A binder for the biotin carboxyl carrier protein of acetyl-CoA carboxylase faces a mixed surface at this site. It has to cover exposed methionines, prolines and a valine while accommodating the charged side chains and backbone polar groups beside them, which are costly to bury without a partner. The designs here are variants of a helical minibinder of 93 residues. All structures and outcomes are computed from models of the interface, and none is measured.

Target sequence: MPEIRSPLPGSFYRRPAPGQPPFKEVGDKVEPGDVIGLVEVMKSFNEIRADVAGTILSFAVEDEEPVMAGAVLVELEG

Starting binder: LEELYQNLDYLKNVLIQAIENNPGMTKKEFEREARDEYKTMYRFVKKYLTAMNGGRYTPEVKRAVERITDEVWYGSTYPSLKAKFEDVQRRHQ

The two are predicted to dock like this:
């Protein structure tokens, strides 16, 4: 099962800012390069981009949840 | 448990790099951000240990979370961040 993983540790955000819609939702298609979330450390926000195409089956972590490097963020259907 | 400690060590290195990349950080900002990063570490340790206990956050798990987080933070992570912050300050006086 294809997955999108965090390349770094930090706090995971599904949306670009509070009050805005998420970058992606379950059921959305993604292409390589699409932003699916942010990971933040010391107020440095890093875009997390899909590295493969697919349809989002689930988000493995909740919004604002801490993650470590290698943590699964998104499960895809290929 | 070894995986947890390896991940916390990686977090430390990422934090050190973030300080290096922000030479304009004031002491007040450093202390605020360090406090916030302690909370992030605490939440991660809690998530990890709760999952290892079948999803049950018991008083025993809570004590382990507090012990491990404080041991790692005060014994390694925070001293390393403070040393890096002070080094950056000296280089940019």
């Amino acid at each position: 099962m294809p997955e999108i993983r965090s390349p770094l540790p930090g706090s995971f955000y599904r949306r670009p800012a509070p009050g805005q819609p998420p970058f992606k939702e379950v059921g959305d298609k993604v292409e390589p390069g699409d932003v699916i979330g942010l990971v933040e450390v010391m107020k440095s926000f890093n875009e997390i981009r899909a590295d493969v195409a697919g349809t989002i089956l689930s988000f493995a972590v909740e919004d604002e949840e801490p993650v470590m490097a290698g943590a699964v963020l998104v499960e895809l259907e290929g | 448990l070894e995986e947890l400690y390896q991940n916390l060590d990686y977090l430390k290195n990422v934090l050190i790099q973030a300080i290096e990349n922000n030479p304009g950080m004031t002491k007040k900002e450093f202390e605020r951000e360090a406090r916030d990063e302690y909370k992030t570490m605490y939440r991660f340790v809690k998530k990890y240990l709760t999952a290892m206990n079948g999803g049950r956050y018991t008083p025993e798990v809570k004590r382990a979370v507090e012990r491990i987080t404080d041991e790692v933070w005060y014994g390694s992570t925070y001293p390393s961040l403070k040393a890096k912050f002070e080094d950056v300050q000296r280089r940019h006086q």

Binder helix 1 lays mostly hydrophobic side chains over target P9, V41, M42 and M68. Helix 2 also reaches both methionines, and adds backbone hydrogen bonds and a salt bridge. Each mutant is built on and compared with the reference, meaning the best design so far, initially the starting binder. Mutations are always in the binder.

With F44E, predicted binding is weaker. Binder F44, on helix 2, rests against target M68, and a glutamate there would press a charge against a nonpolar side chain. That is a plausible cause, but the model cannot place this mutant reliably, so its contacts are unknown. The reference stands.

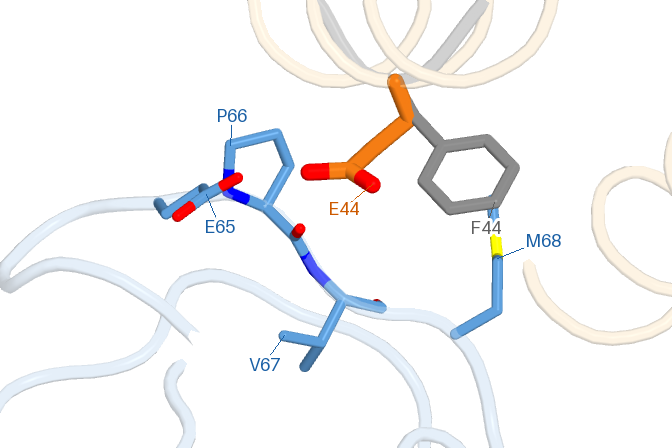
F44E laid onto the reference pose, with the old side chain gray, the new one orange, and target E65, P66, V67 and M68 blue. Throughout, dashed lines are the polar contacts of just the one model drawn; the text counts only contacts that most of the models share.

V14I+K47E is expected to hurt and is dropped. Binder V14, on helix 1, touches target P9 and V41, while binder K47, on helix 2, forms a salt bridge with target E65 and a hydrogen bond to the backbone of target P66. Reversing that charge could turn attraction into repulsion, but the mutant's pose is uncertain and neither mutation is tested alone.

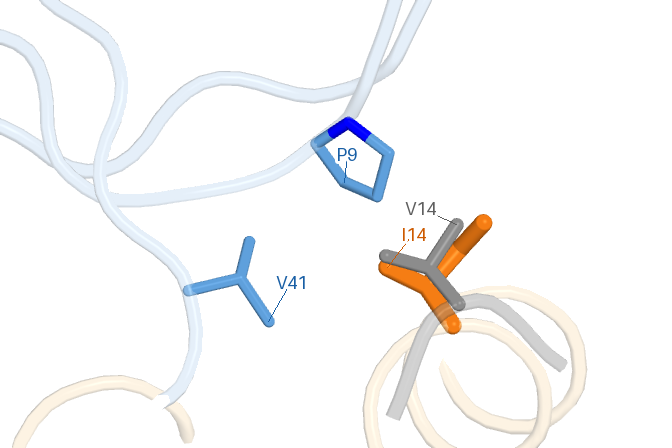
V14I beside target P9 and V41.

F44M is expected to be a much stronger binder and becomes the reference. The methionine keeps the contact with target M68 and also reaches target P66. Elsewhere, binder N7 gains a hydrogen bond to the backbone of target A69, and binder Y10 meets target L8. Taken with F44E, this suggests that the position suits a nonpolar side chain, with a flexible one fitting better than a rigid ring.

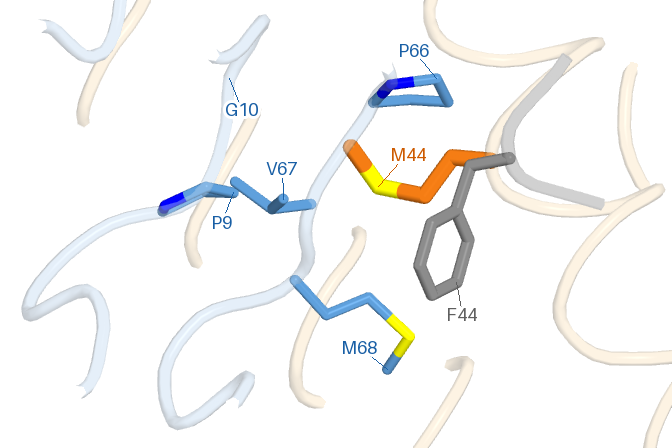
F44M among target P9, G10, P66, V67 and M68.

R43Q is less likely to bind, by the model, so arginine stays. Both side chains lie against target P66 from helix 2, and the contacts do not explain the difference. Losing a positive charge near the target's acidic E64 and E65 is one possibility.

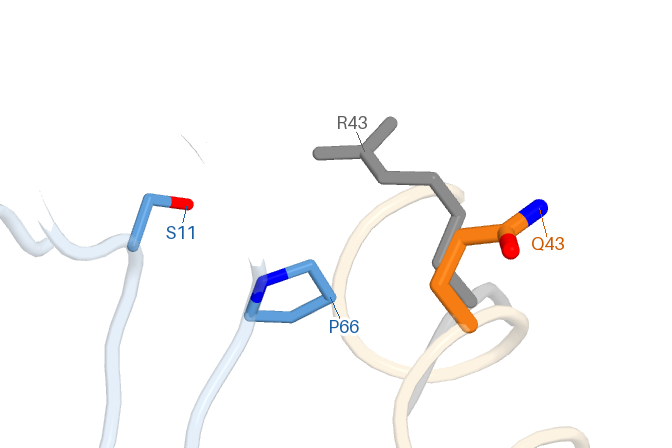
R43Q near target S11 and P66.

E33Q leaves predicted binding about the same and is not adopted. Binder E33, on helix 2, touches target M42 and K43 but sits near the like charge of target E40. Glutamine keeps both contacts without the charge. Either that repulsion costs little, or its relief is offset by shifts such as binder M44 leaving target P66.

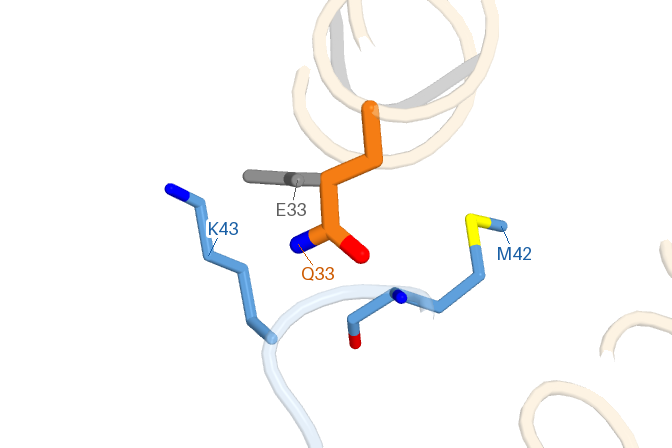
E33Q next to target M42 and K43.

L11I makes predicted binding much weaker, and leucine is retained. Either residue touches target P9 from helix 1, but in the mutant binder Y10 loses its hydrogen bond to the backbone of target P7 and its contact with target A69. Binder I19 also leaves target M42. Isoleucine branches closer to the backbone, which may disturb how the whole helix sits.

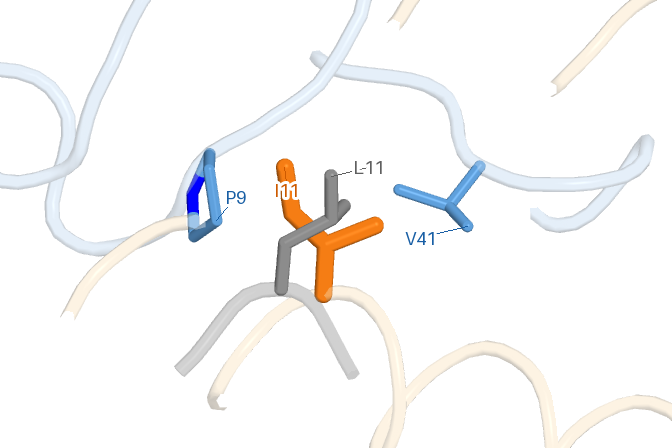
L11I with target P9 and V41.

E37G is expected to hurt greatly and is set aside. Despite lying near target E40, binder E37 on helix 2 both rests against target M42 and hydrogen-bonds to its backbone. Glycine makes no lasting contact and also tends to destabilize helices. The glutamate's interactions appear to outweigh any repulsion.

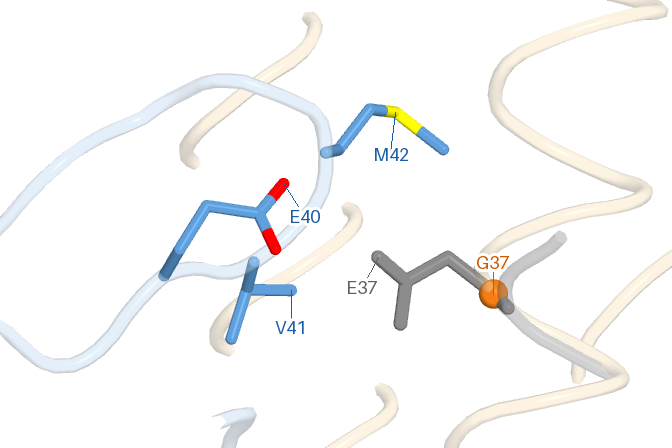
E37G facing target E40, V41 and M42.

The model rates A18L far less likely to bind, so alanine remains. Binder A18, on helix 1, only grazes target V41, M42 and S44, and the larger leucine finds no consistent contact. Binder L15 loses target V41, and binder Y10 loses target P7 and A69. The extra bulk may be shifting the helix out of position.

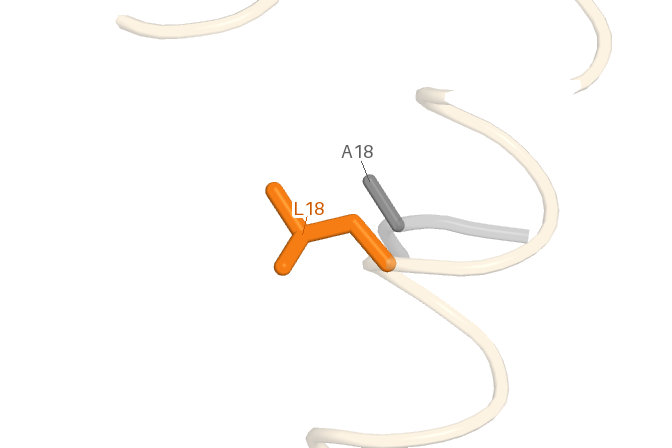
A18L with the old binder laid onto the new pose and no target residue close enough to draw.

E33K+Y48Q gives an expected weaker binder and is not kept. Binder K33 still touches target M42 and K43, while the glutamine at 48, further along helix 2, gives up the tyrosine's contact with target M68. Binder D36 gains a salt bridge to target K43, but binder N7 and Y10 lose their hydrogen bonds to the target backbone. Either mutation could be responsible.

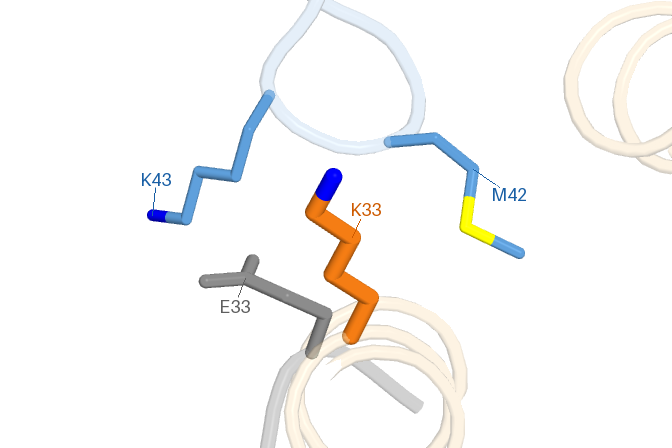
E33K alongside target M42 and K43.

E3W+E33N is expected to help, and both mutations join F44M in the reference. On helix 1, binder E3 brushes target M68, and its replacement brushes target A69. Binder N33 keeps target M42, lets go of target K43 and removes a like charge near target E40. Meanwhile binder L4 meets target M68, binder F30 meets target M42, and binder D36 pairs with target K43.

Neither mutation can take the credit alone. E33Q removes the same charge without benefit, and the same salt bridge appears in E33K+Y48Q, so neither feature is a sufficient explanation.

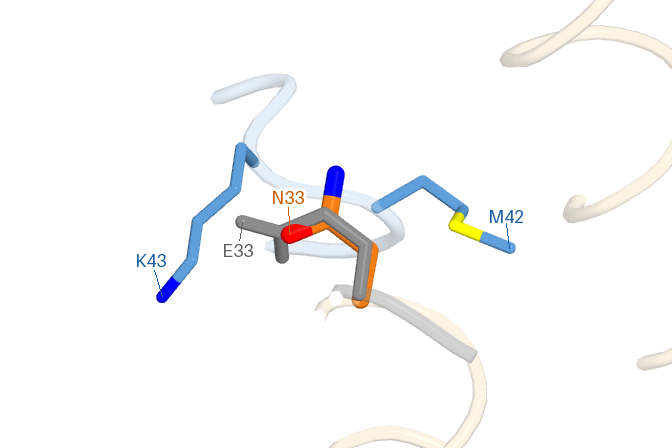
E33N beside target M42 and K43.

Y10F+H92A makes little difference to predicted binding, and the reference is unchanged. Phenylalanine preserves the ring's contacts with target P9 and A69 but lacks the hydroxyl, and the hydrogen bond to target P7 disappears. Binder position 92, on helix 4, has no stable contact with the target before or after.

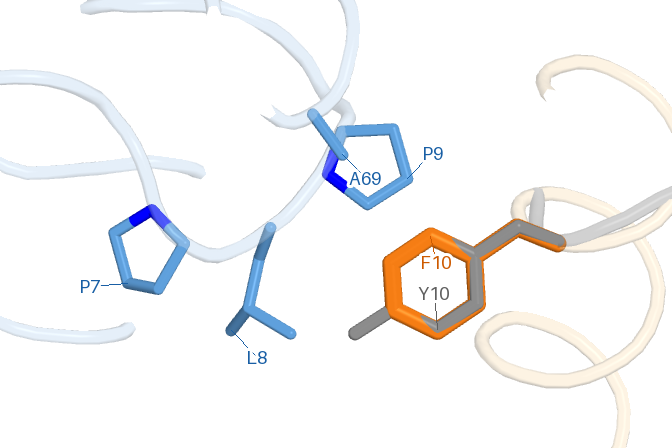
Y10F among target P7, L8, P9 and A69.

For N7E+E37W, predicted binding is far weaker, and the pair is discarded. Binder N7 lies against target M68, where glutamate would add a charge. Tryptophan at 37 would probably forfeit the hydrogen bond to target M42 and crowd that loop. This agrees with E37G, but the model finds no dependable placement, and the two effects cannot be separated.

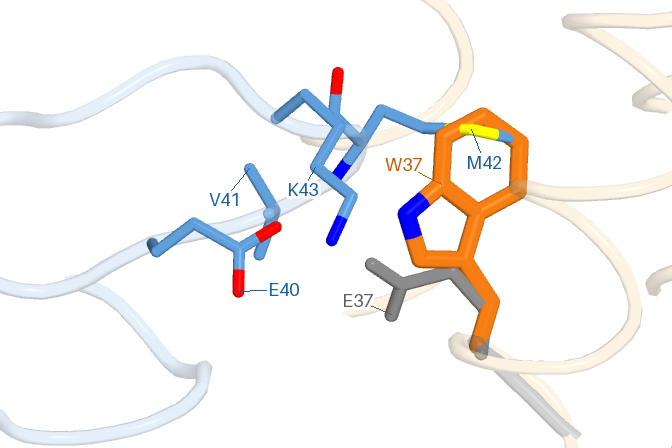
E37W laid onto the reference pose, with target E40, V41, M42 and K43.

T40Y is much less likely to bind, by the model, so threonine stays. Binder T40, on helix 2, sits just within reach of target S11 and P66. Light contact need not mean spare room, and a tyrosine ring may simply not fit. With the mutant's pose unresolved, crowding remains an inference.

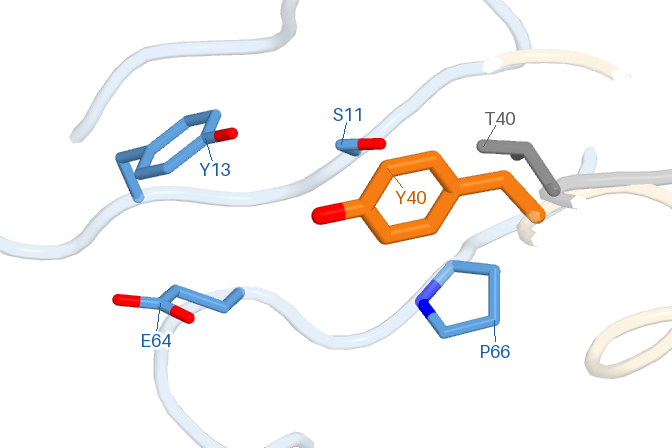
T40Y near target S11, Y13, E64 and P66.

Y10F alone is expected to bind about as well as the reference, which keeps its tyrosine. Again the ring holds target P9 and A69 while the hydrogen bond to target P7 goes. The ring therefore seems to matter more than the hydroxyl, and losing that bond is unlikely by itself to explain L11I or A18L.

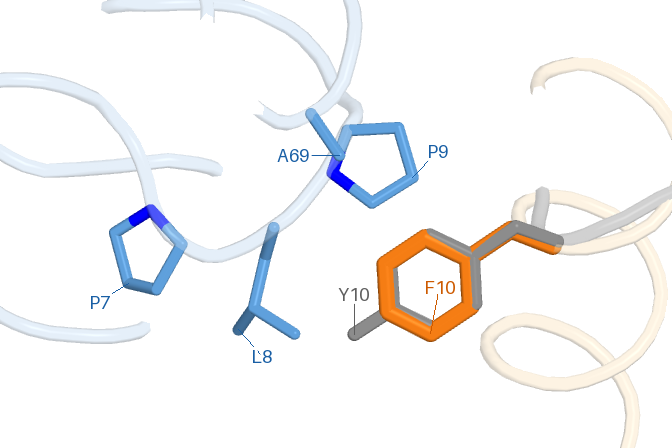
Y10F against target P7, L8, P9 and A69.

L15A strengthens predicted binding and is carried into the reference. Binder L15, on helix 1, presses on target V41 and M42, which alanine only skims. In exchange, binder Y10, L11 and N33 gain contacts with target L8, V41 and K43 respectively, although others lapse, including those of binder V14 and M44 with target P9. The smaller side chain may let its neighbours settle more favorably.

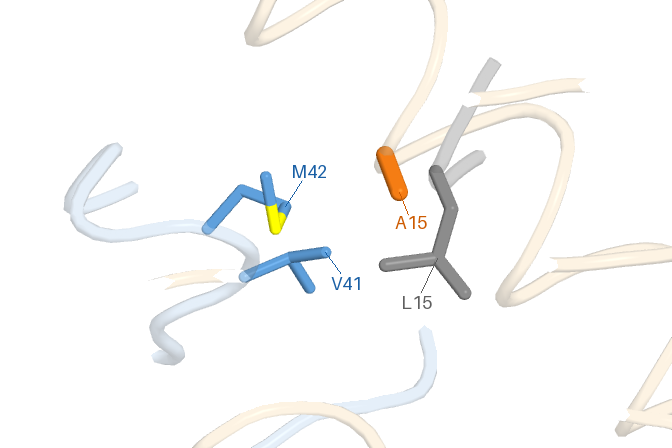
L15A next to target V41 and M42.

L81G is expected to be a much weaker binder and is rejected. Binder L81, on helix 4, hardly reaches target M42, and glycine has no persistent contact. Yet contacts along helix 1 rearrange: binder W3 gains target A69, binder Y10 loses target P7 and A69, and binder V14 loses target L8. The leucine probably supports the fold that positions these residues.

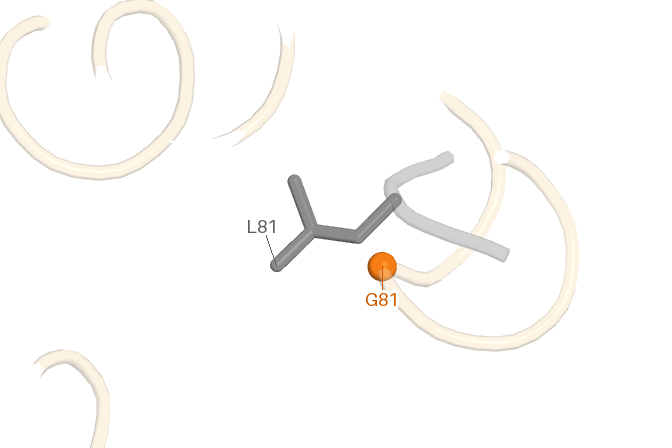
L81G with the old binder laid onto the new pose and no target residue within drawing range.

The best design overall is E3W+L15A+E33N+F44M. It has a confidently modelled interface, and its predicted binding is much stronger than that of the start.

Final binder: LEWLYQNLDYLKNVAIQAIENNPGMTKKEFERNARDEYKTMYRMVKKYLTAMNGGRYTPEVKRAVERITDEVWYGSTYPSLKAKFEDVQRRHQ

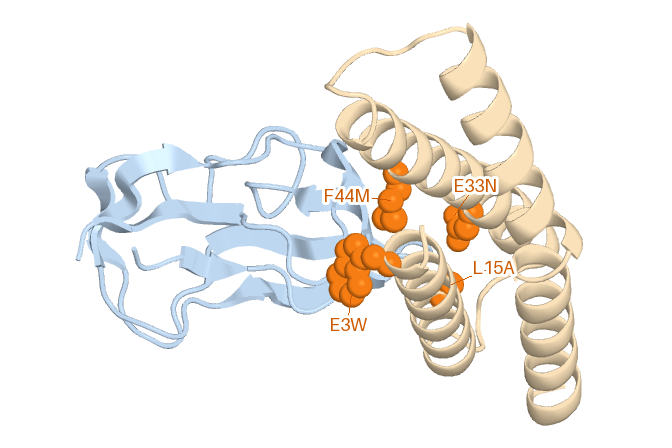
The whole final complex, with the target pale blue, the binder pale orange, and side chains that differ from the start as orange spheres.

The predictions favor a binder that covers this target's nonpolar patches with closely fitted side chains. On helix 1, that means an aromatic ring at 10 over target P9 and A69, and leucine rather than isoleucine at 11 against target P9 and V41, with alanine preferred to leucine at 15 and 18. On helix 2, the clearest preference is a flexible methionine at 44, spanning target P66 and M68.

Around that core, the models favor binder E37 bonding to the backbone of target M42, and binder R43 beside target E64 and P66. Binder T40 is small enough to fit and, in the final design, hydrogen-bonds to target S11. Binder K47, paired with target E65, is supported only by a double mutant, as are binder W3 and N33. The predictions argue against a negative charge at 44, a bulky ring at 40, and glycine at 37 or 81, the latter a position that appears to matter even though it scarcely meets the target.